# Nanobody mutations against a bacterial helix-turn-helix protein

The target is a bacterial helix-turn-helix domain-containing protein: MAHQETGAERLLTEAEVADRLSVKRQTLQAWRARGHGPGFIKVGAAVRYSSAAVAAWLATRTVTPRVGRGGVAL

The starting binder is a nanobody, numbered sequentially along its chain: QVQLVESGGGLVQAGGSLRLSCGASGTSSVPPNMGWYRQASGKQRELVASIFINGITDYADSVKGRFTISRDNAKNTVYLQMNSLKPEDTAVYYCKAIELEGLDLSSYWGQGTQVTVSS

This is the structural model for those sequences.
Amino acid sequence: MAHQETGAERLLTEAEVADRLSVKRQTLQAWRARGHGPGFIKVGAAVRYSSAAVAAWLATRTVTPRVGRGGVAL
Amino acid sequence: QVQLVESGGGLVQAGGSLRLSCGASGTSSVPPNMGWYRQASGKQRELVASIFINGITDYADSVKGRFTISRDNAKNTVYLQMNSLKPEDTAVYYCKAIELEGLDLSSYWGQGTQVTVSS
Repeated sequence: MAHQETGAERLLTEAEVADRLSVKRQTLQAWRARGHGPGFIKVGAAVRYSSAAVAAWLATRTVTPRVGRGGVAL
Repeated sequence: QVQLVESGGGLVQAGGSLRLSCGASGTSSVPPNMGWYRQASGKQRELVASIFINGITDYADSVKGRFTISRDNAKNTVYLQMNSLKPEDTAVYYCKAIELEGLDLSSYWGQGTQVTVSS
């Protein structure tokens, strides 16, 4: 049951996202500076992330293996 | 459900090495990220190292150059090679795996393995 829709959504802090993704906060900061990482918004000076943006970004990080070139095998 | 099984902890002299392993079973797909955290007595659990399915890694500053994380995606196993160990590396080390099903991000933890570095 995927009921983590916008109705229950809250924005995540940088610390929460770092914890969820098992990266340092500094890594998130570097990603943002280079235009990488999960989508974020600014609320004043604070950076916030939606859980949906984090999940979507992580999904793009799931590489489909390219095994056995010659017409591909997965 | 997902189970994580750690091994390789123990007692070692400062300057020594240990290699931790963590195998994941019951996963629906290869975990996008696996990693290691540690918790010393009386302290908060902290990230040690993590590795994404595509090989990108992240390390705590305190372990860079001494610890190396790697993974075997075919076996859903992550390894932590710990060299030049120091007494301050003494902690319970926990394996963590992240799983993504649709838009649901879940975390799974191992039971922990003790690493004790004597001076």

Every structure and binding outcome here is a computed prediction; none has been measured.

1. The starting nanobody, our first baseline, receives P32T, F52I and L100M. Its P32 (CDR1) rests on target L58, F52 (CDR2) on target V23, W31, W57 and L58, and L100 (CDR3) on target A55, L58 and A59. Is this design predicted to bind more strongly or more weakly? Far more weakly, so the baseline stays. The model cannot place it reliably on the target. Disturbing so much hydrophobic packing may be the cause, but no single mutation can be blamed.

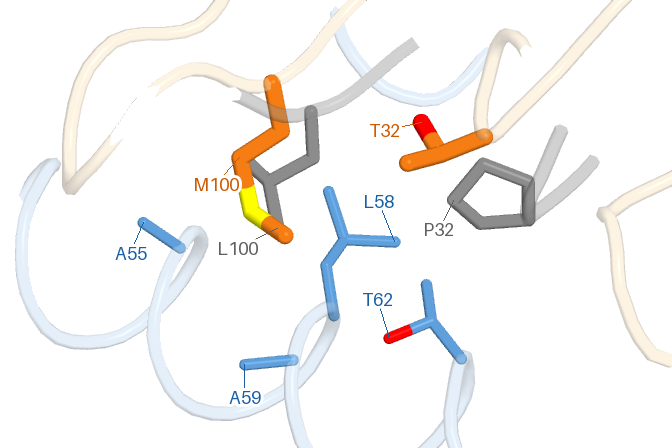
L100M and P32T near target A55, L58, A59 and T62, with old side chains gray, new ones orange and target residues blue. Each close-up shows one of several predicted models, with close polar atoms joined by dashes; only those that persist from model to model count as bonds in the text.

2. L100S alone replaces the CDR3 leucine lying on the target's helical A55, L58 and A59. Does it cost any predicted binding? Yes, binding declines, and the leucine is kept. Serine makes no lasting contact, and binder L105 also loses touch with target R20. A small polar side chain probably cannot cover this nonpolar surface.

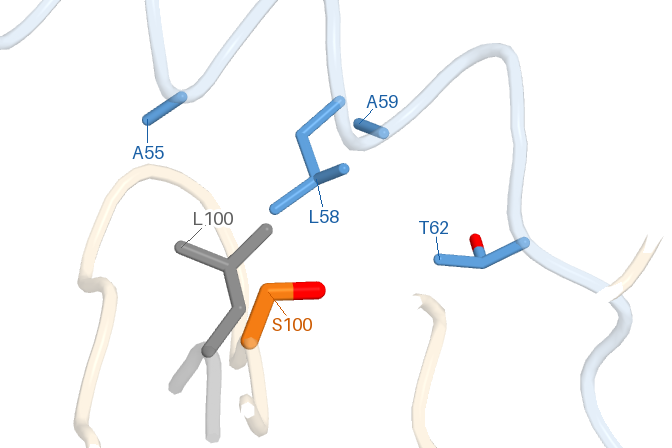
L100S beside target A55, L58, A59 and T62.

3. D58N changes a CDR2 aspartate that lies against target V23, K24 and T27, forms a salt bridge with K24, and hydrogen-bonds to T27 and the K24 backbone. True or false: this design and the baseline should bind about equally? False; it is predicted to bind worse and is dropped. No dependable binding pose emerges. Asparagine has nearly the same shape but is neutral, which suggests that the charge pairing with K24 matters.

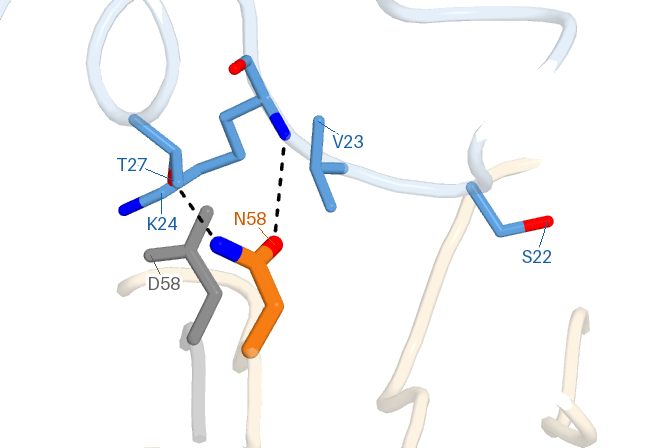
D58N with target S22, V23, K24 and T27.

4. This design combines N33M, Y59E and L100V. Binder N33 (CDR1) only grazes target L21 and S22, Y59 (CDR2) hydrogen-bonds through its backbone to target K24, and L100 covers target A55, L58 and A59. If built, would it beat the baseline? Probably not; it is predicted to fall short, and the baseline stands. Its placement is uncertain. Valine may be too short for position 100, though the other mutations could also contribute.

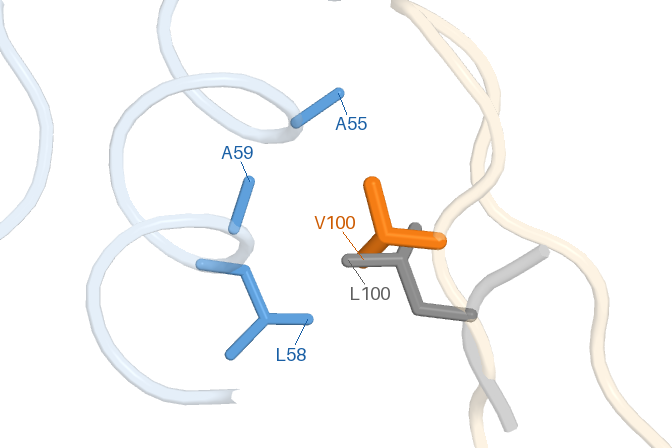
L100V next to target A55, L58 and A59.

5. F52Y adds a hydroxyl to the binder ring that sits against target V23, W31, W57 and L58. Would ordering it give a better binder? No, the prediction is for a much worse one, so phenylalanine stays. The model settles on no convincing complex. These hydrophobic surroundings may offer the hydroxyl neither room nor a hydrogen-bonding partner.

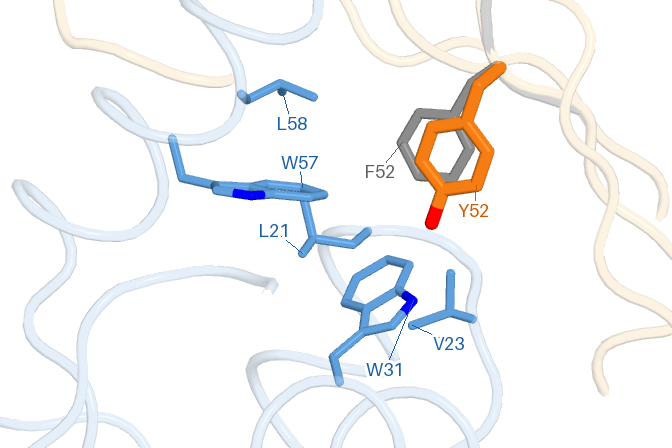
F52Y, overlaid on the baseline's pose, with target L21, V23, W31, W57 and L58.

6. L105I alters a CDR3 leucine that touches target R20 and L58. What would you anticipate for binding? The prediction is an improvement, and this design becomes the baseline. Isoleucine gives up R20 and lies against target V54, A55 and L58. Branching closer to the backbone appears to direct the same nonpolar bulk onto a better-matched stretch of helix.

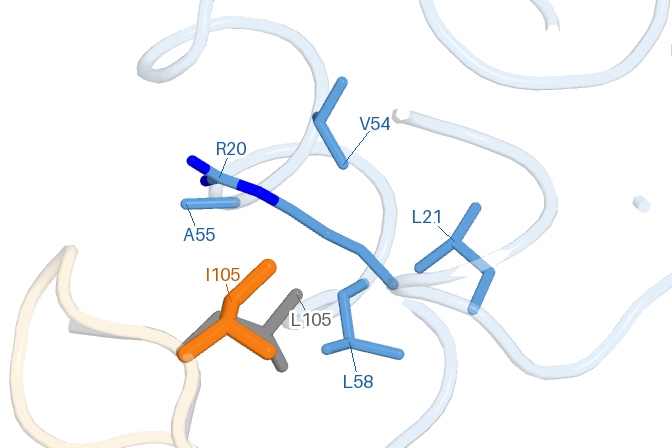
L105I among target R20, L21, V54, A55 and L58.

7. Y59L goes into the baseline, which now carries I105. Binder Y59 reaches target K24 through a backbone hydrogen bond. Which describes the design better, a stronger binder or a weaker one? Neither; predicted binding is about the same, and the baseline is unchanged. Leucine makes the same bond, as one would expect of a contact that does not use the side chain.

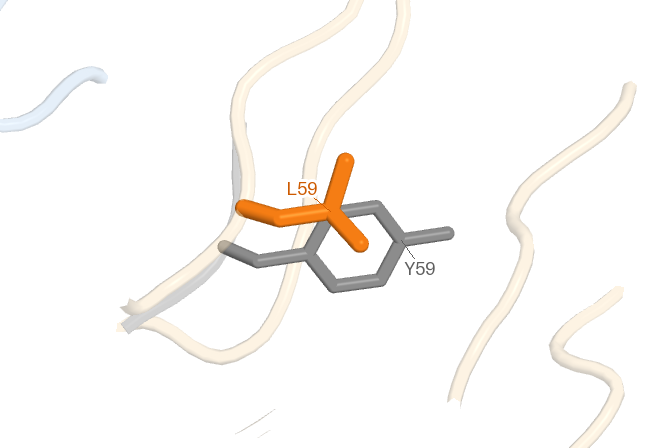
Y59L, with no target residue close enough to be drawn.

8. D58F puts an aromatic ring in place of the binder aspartate that pairs with target K24, hydrogen-bonds to T27 and touches V23. Is there a cost in binding? Yes, a large one is predicted, and the mutation is set aside. The model gives no trustworthy arrangement of the two proteins. Phenylalanine can supply neither the salt bridge nor the side-chain hydrogen bonds, which likely explains the loss.

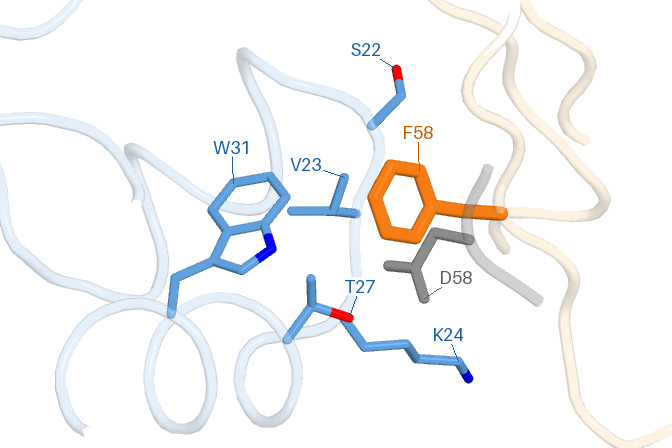
D58F with target S22, V23, K24, T27 and W31.

9. L100K introduces a long, positively charged side chain where the binder's leucine covers target A55, L58 and A59. Suppose someone claims that binding stays about equal: true or false? False; computed binding is weaker, so L100 remains. Lysine still touches both alanines but misses target L58, and binder L103 loses target A55. Its slender chain seems only a partial substitute for leucine's branched tip.

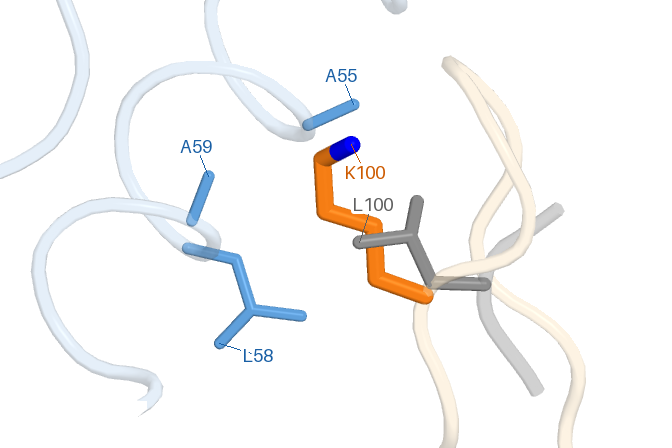
L100K beside target A55, L58 and A59.

10. L100F places a larger hydrophobic residue at the same site, where leucine meets target A55, L58 and A59. Assuming it were made, would it outperform the baseline? Probably not; it is predicted to fall far short and is not kept. The ring touches target L58 and A59, but both it and binder L103 are now off target A55. Hydrophobicity alone appears insufficient, and the rigid ring may keep CDR3 from seating properly.

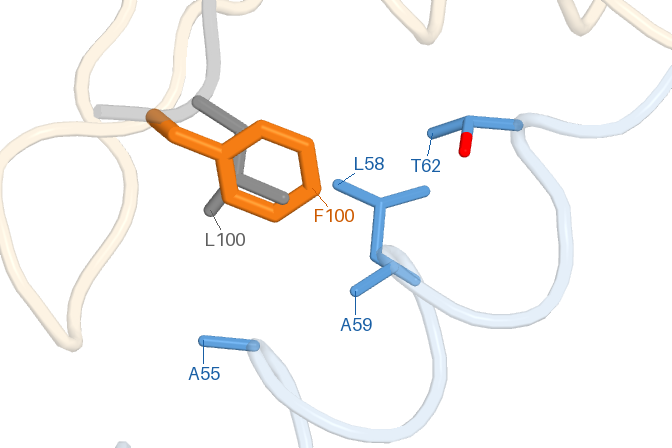
L100F near target A55, L58, A59 and T62.

11. N33I, N54R and I98T arrive together. In the baseline, N33 (CDR1) brushes target L21 and S22, N54 (CDR2) brushes target R61 and V63, and I98 (CDR3) rests on target L58. Would ordering this design get you a better binder? Yes, by prediction, and it becomes the baseline with all three mutations. I33 packs against target L21 and L58, while T98 only skims target R20 and S22. R54 lies against target R61 despite their like charges, and binder F52 loses target W31. Added hydrophobic packing by I33 is a plausible source of the gain, but the individual contributions cannot be separated.

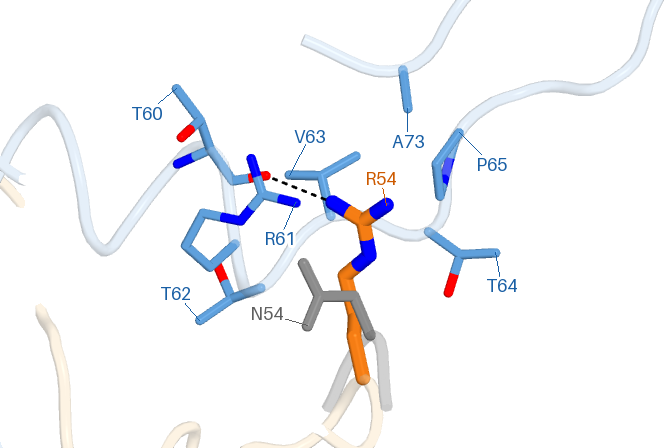
N54R with target T60, R61, T62, V63, T64, P65 and A73.

12. F52L is made in this new baseline, where the binder's ring contacts target V23, W57 and L58. What outcome would you expect? A steep decline in predicted binding, so F52 is retained. Leucine makes only a glancing contact with target W57. Taken with F52Y, this suggests that the site needs a broad ring that is also entirely nonpolar.

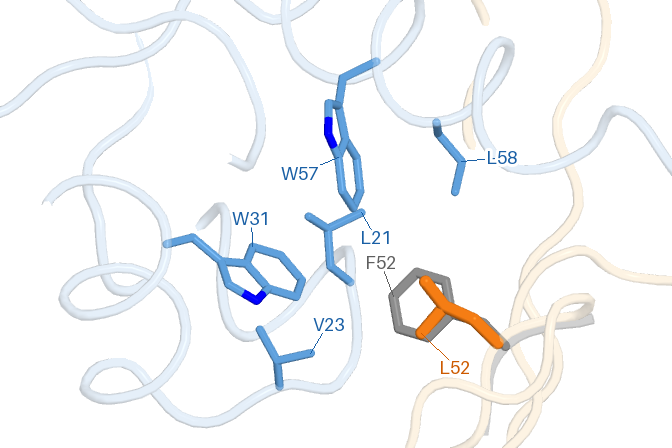
F52L among target L21, V23, W31, W57 and L58.

13. D58F is now tried alongside I33, R54, T98 and I105. The binder's aspartate still touches target V23, bonds to T27 and pairs with K24. Is the design stronger or weaker than the baseline? It is predicted to be weaker, though the drop is smaller than in design 8, and D58 stays. This time the ring settles against target V23, T27 and W31. Its position no longer engages K24, and binder Y59 loses its backbone bond to that lysine. The new packing apparently cannot repay the lost polar interactions.

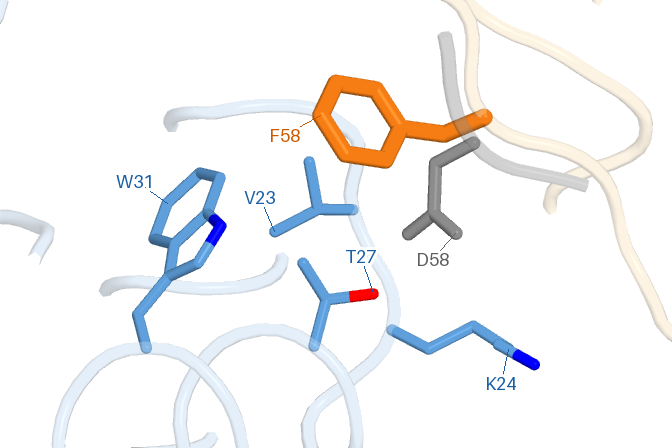
D58F beside target V23, K24, T27 and W31.

14. L100D brings a negative charge to the binder position that covers target A55, L58 and A59. Does binding pay a price? Yes, a heavy one in the prediction, and the baseline holds. No reliable docking is found. Aspartate is short and costly to strip of water, and these target side chains offer it no polar partner.

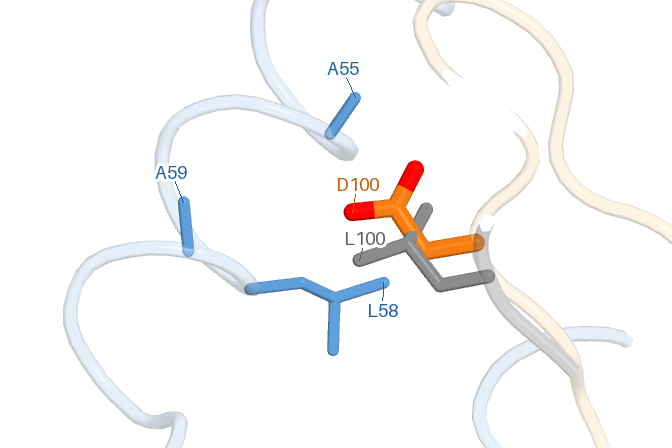
L100D next to target A55, L58 and A59.

15. This design carries F52E, I105F and S107T. Binder F52 touches target V23, W57 and L58, I105 touches target V54, A55 and L58, and S107 (CDR3) has no consistent contact. True or false: it binds about as well as the baseline? False; modelled binding is far worse, and none of the mutations is kept. The complex is too uncertain to read contacts from. A charge at position 52 is a likely culprit, given that milder replacements there do poorly, but the other mutations are not tested separately.

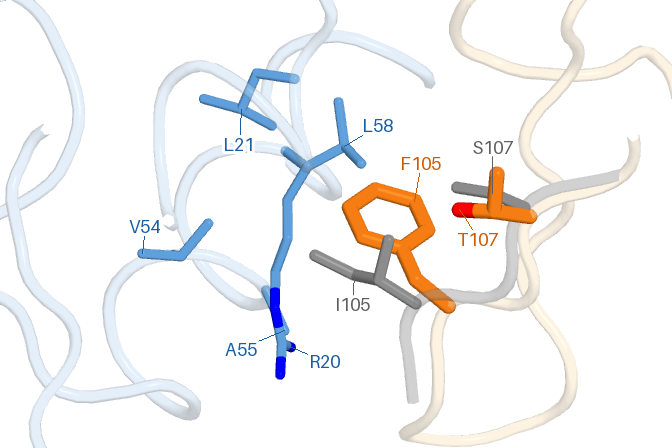
I105F and S107T, overlaid on the baseline's pose, with target R20, L21, V54, A55 and L58.

16. Y59Q substitutes a flexible polar residue for the binder tyrosine whose backbone bonds to target K24. Once built, would it beat the baseline? Probably not; the two are predicted to be even, so tyrosine stays. Glutamine preserves the backbone bond just as leucine does, which suggests that this side chain contributes little to the interface.

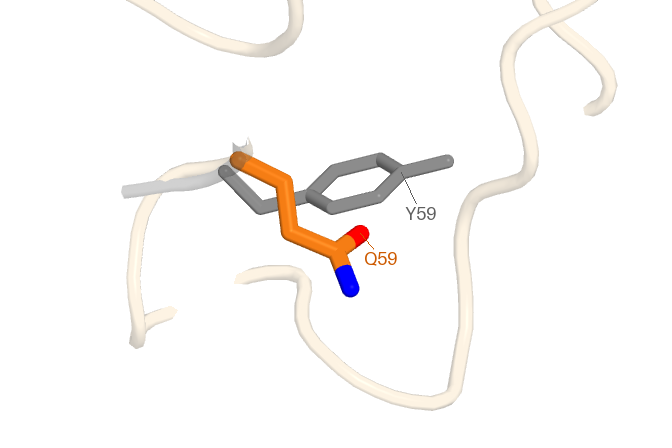
Y59Q, with no target residue near enough to be shown.

17. S50D, L103I and I105P are combined. Binder S50 (CDR2) touches target S22 and hydrogen-bonds to its backbone, L103 (CDR3) rests on target A55, and I105 on target V54, A55 and L58. Would ordering this one yield a better binder? No, it is expected to be much worse, and the baseline remains. The model finds no credible way to seat it. Aspartate could disrupt the bond to S22 and proline could distort CDR3, but the effects cannot be told apart.

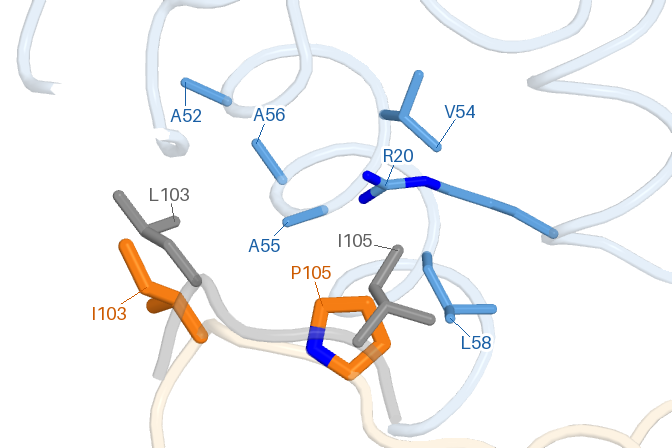
I105P and L103I, overlaid on the baseline's pose, with target R20, A52, V54, A55, A56 and L58.

The best design overall is design 11, which carries N33I, N54R, I98T and L105I. It is predicted to bind far better than the starting nanobody, with a confidently modelled interface.

Its sequence is: QVQLVESGGGLVQAGGSLRLSCGASGTSSVPPIMGWYRQASGKQRELVASIFIRGITDYADSVKGRFTISRDNAKNTVYLQMNSLKPEDTAVYYCKATELEGLDISSYWGQGTQVTVSS

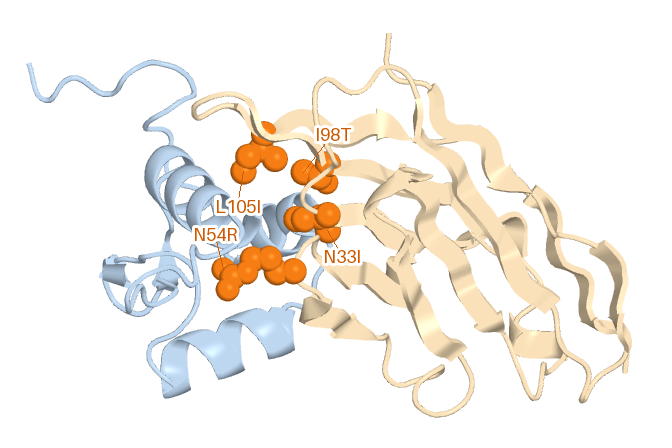
The whole final complex, with the target pale blue, the binder pale orange and side chains that differ from the start as orange spheres.

The predictions favor a binder that covers the target's hydrophobic surface around L58 with closely fitted nonpolar side chains. Binder position 52 wants phenylalanine against target V23, W57 and L58. Position 100 wants leucine across target A55, L58 and A59, and position 105 does better with isoleucine than leucine, reaching target V54. Binder P32, I33 and L103 extend this packing, although the evidence for I33 is shared with R54 and T98.

At the target's S22–K24 loop, the predictions favor polar partners, notably a negatively charged aspartate at binder position 58 for target K24 and T27. Binder Y37, S50 and K96 hydrogen-bond to target S22, and binder D61 also pairs with K24, though none of these is varied alone. Binder position 59 contributes its backbone and tolerates leucine or glutamine.

For predicted binding, avoid removing the charge at binder position 58, adding a hydroxyl or losing the ring at 52, and putting small polar, charged or aromatic residues at 100.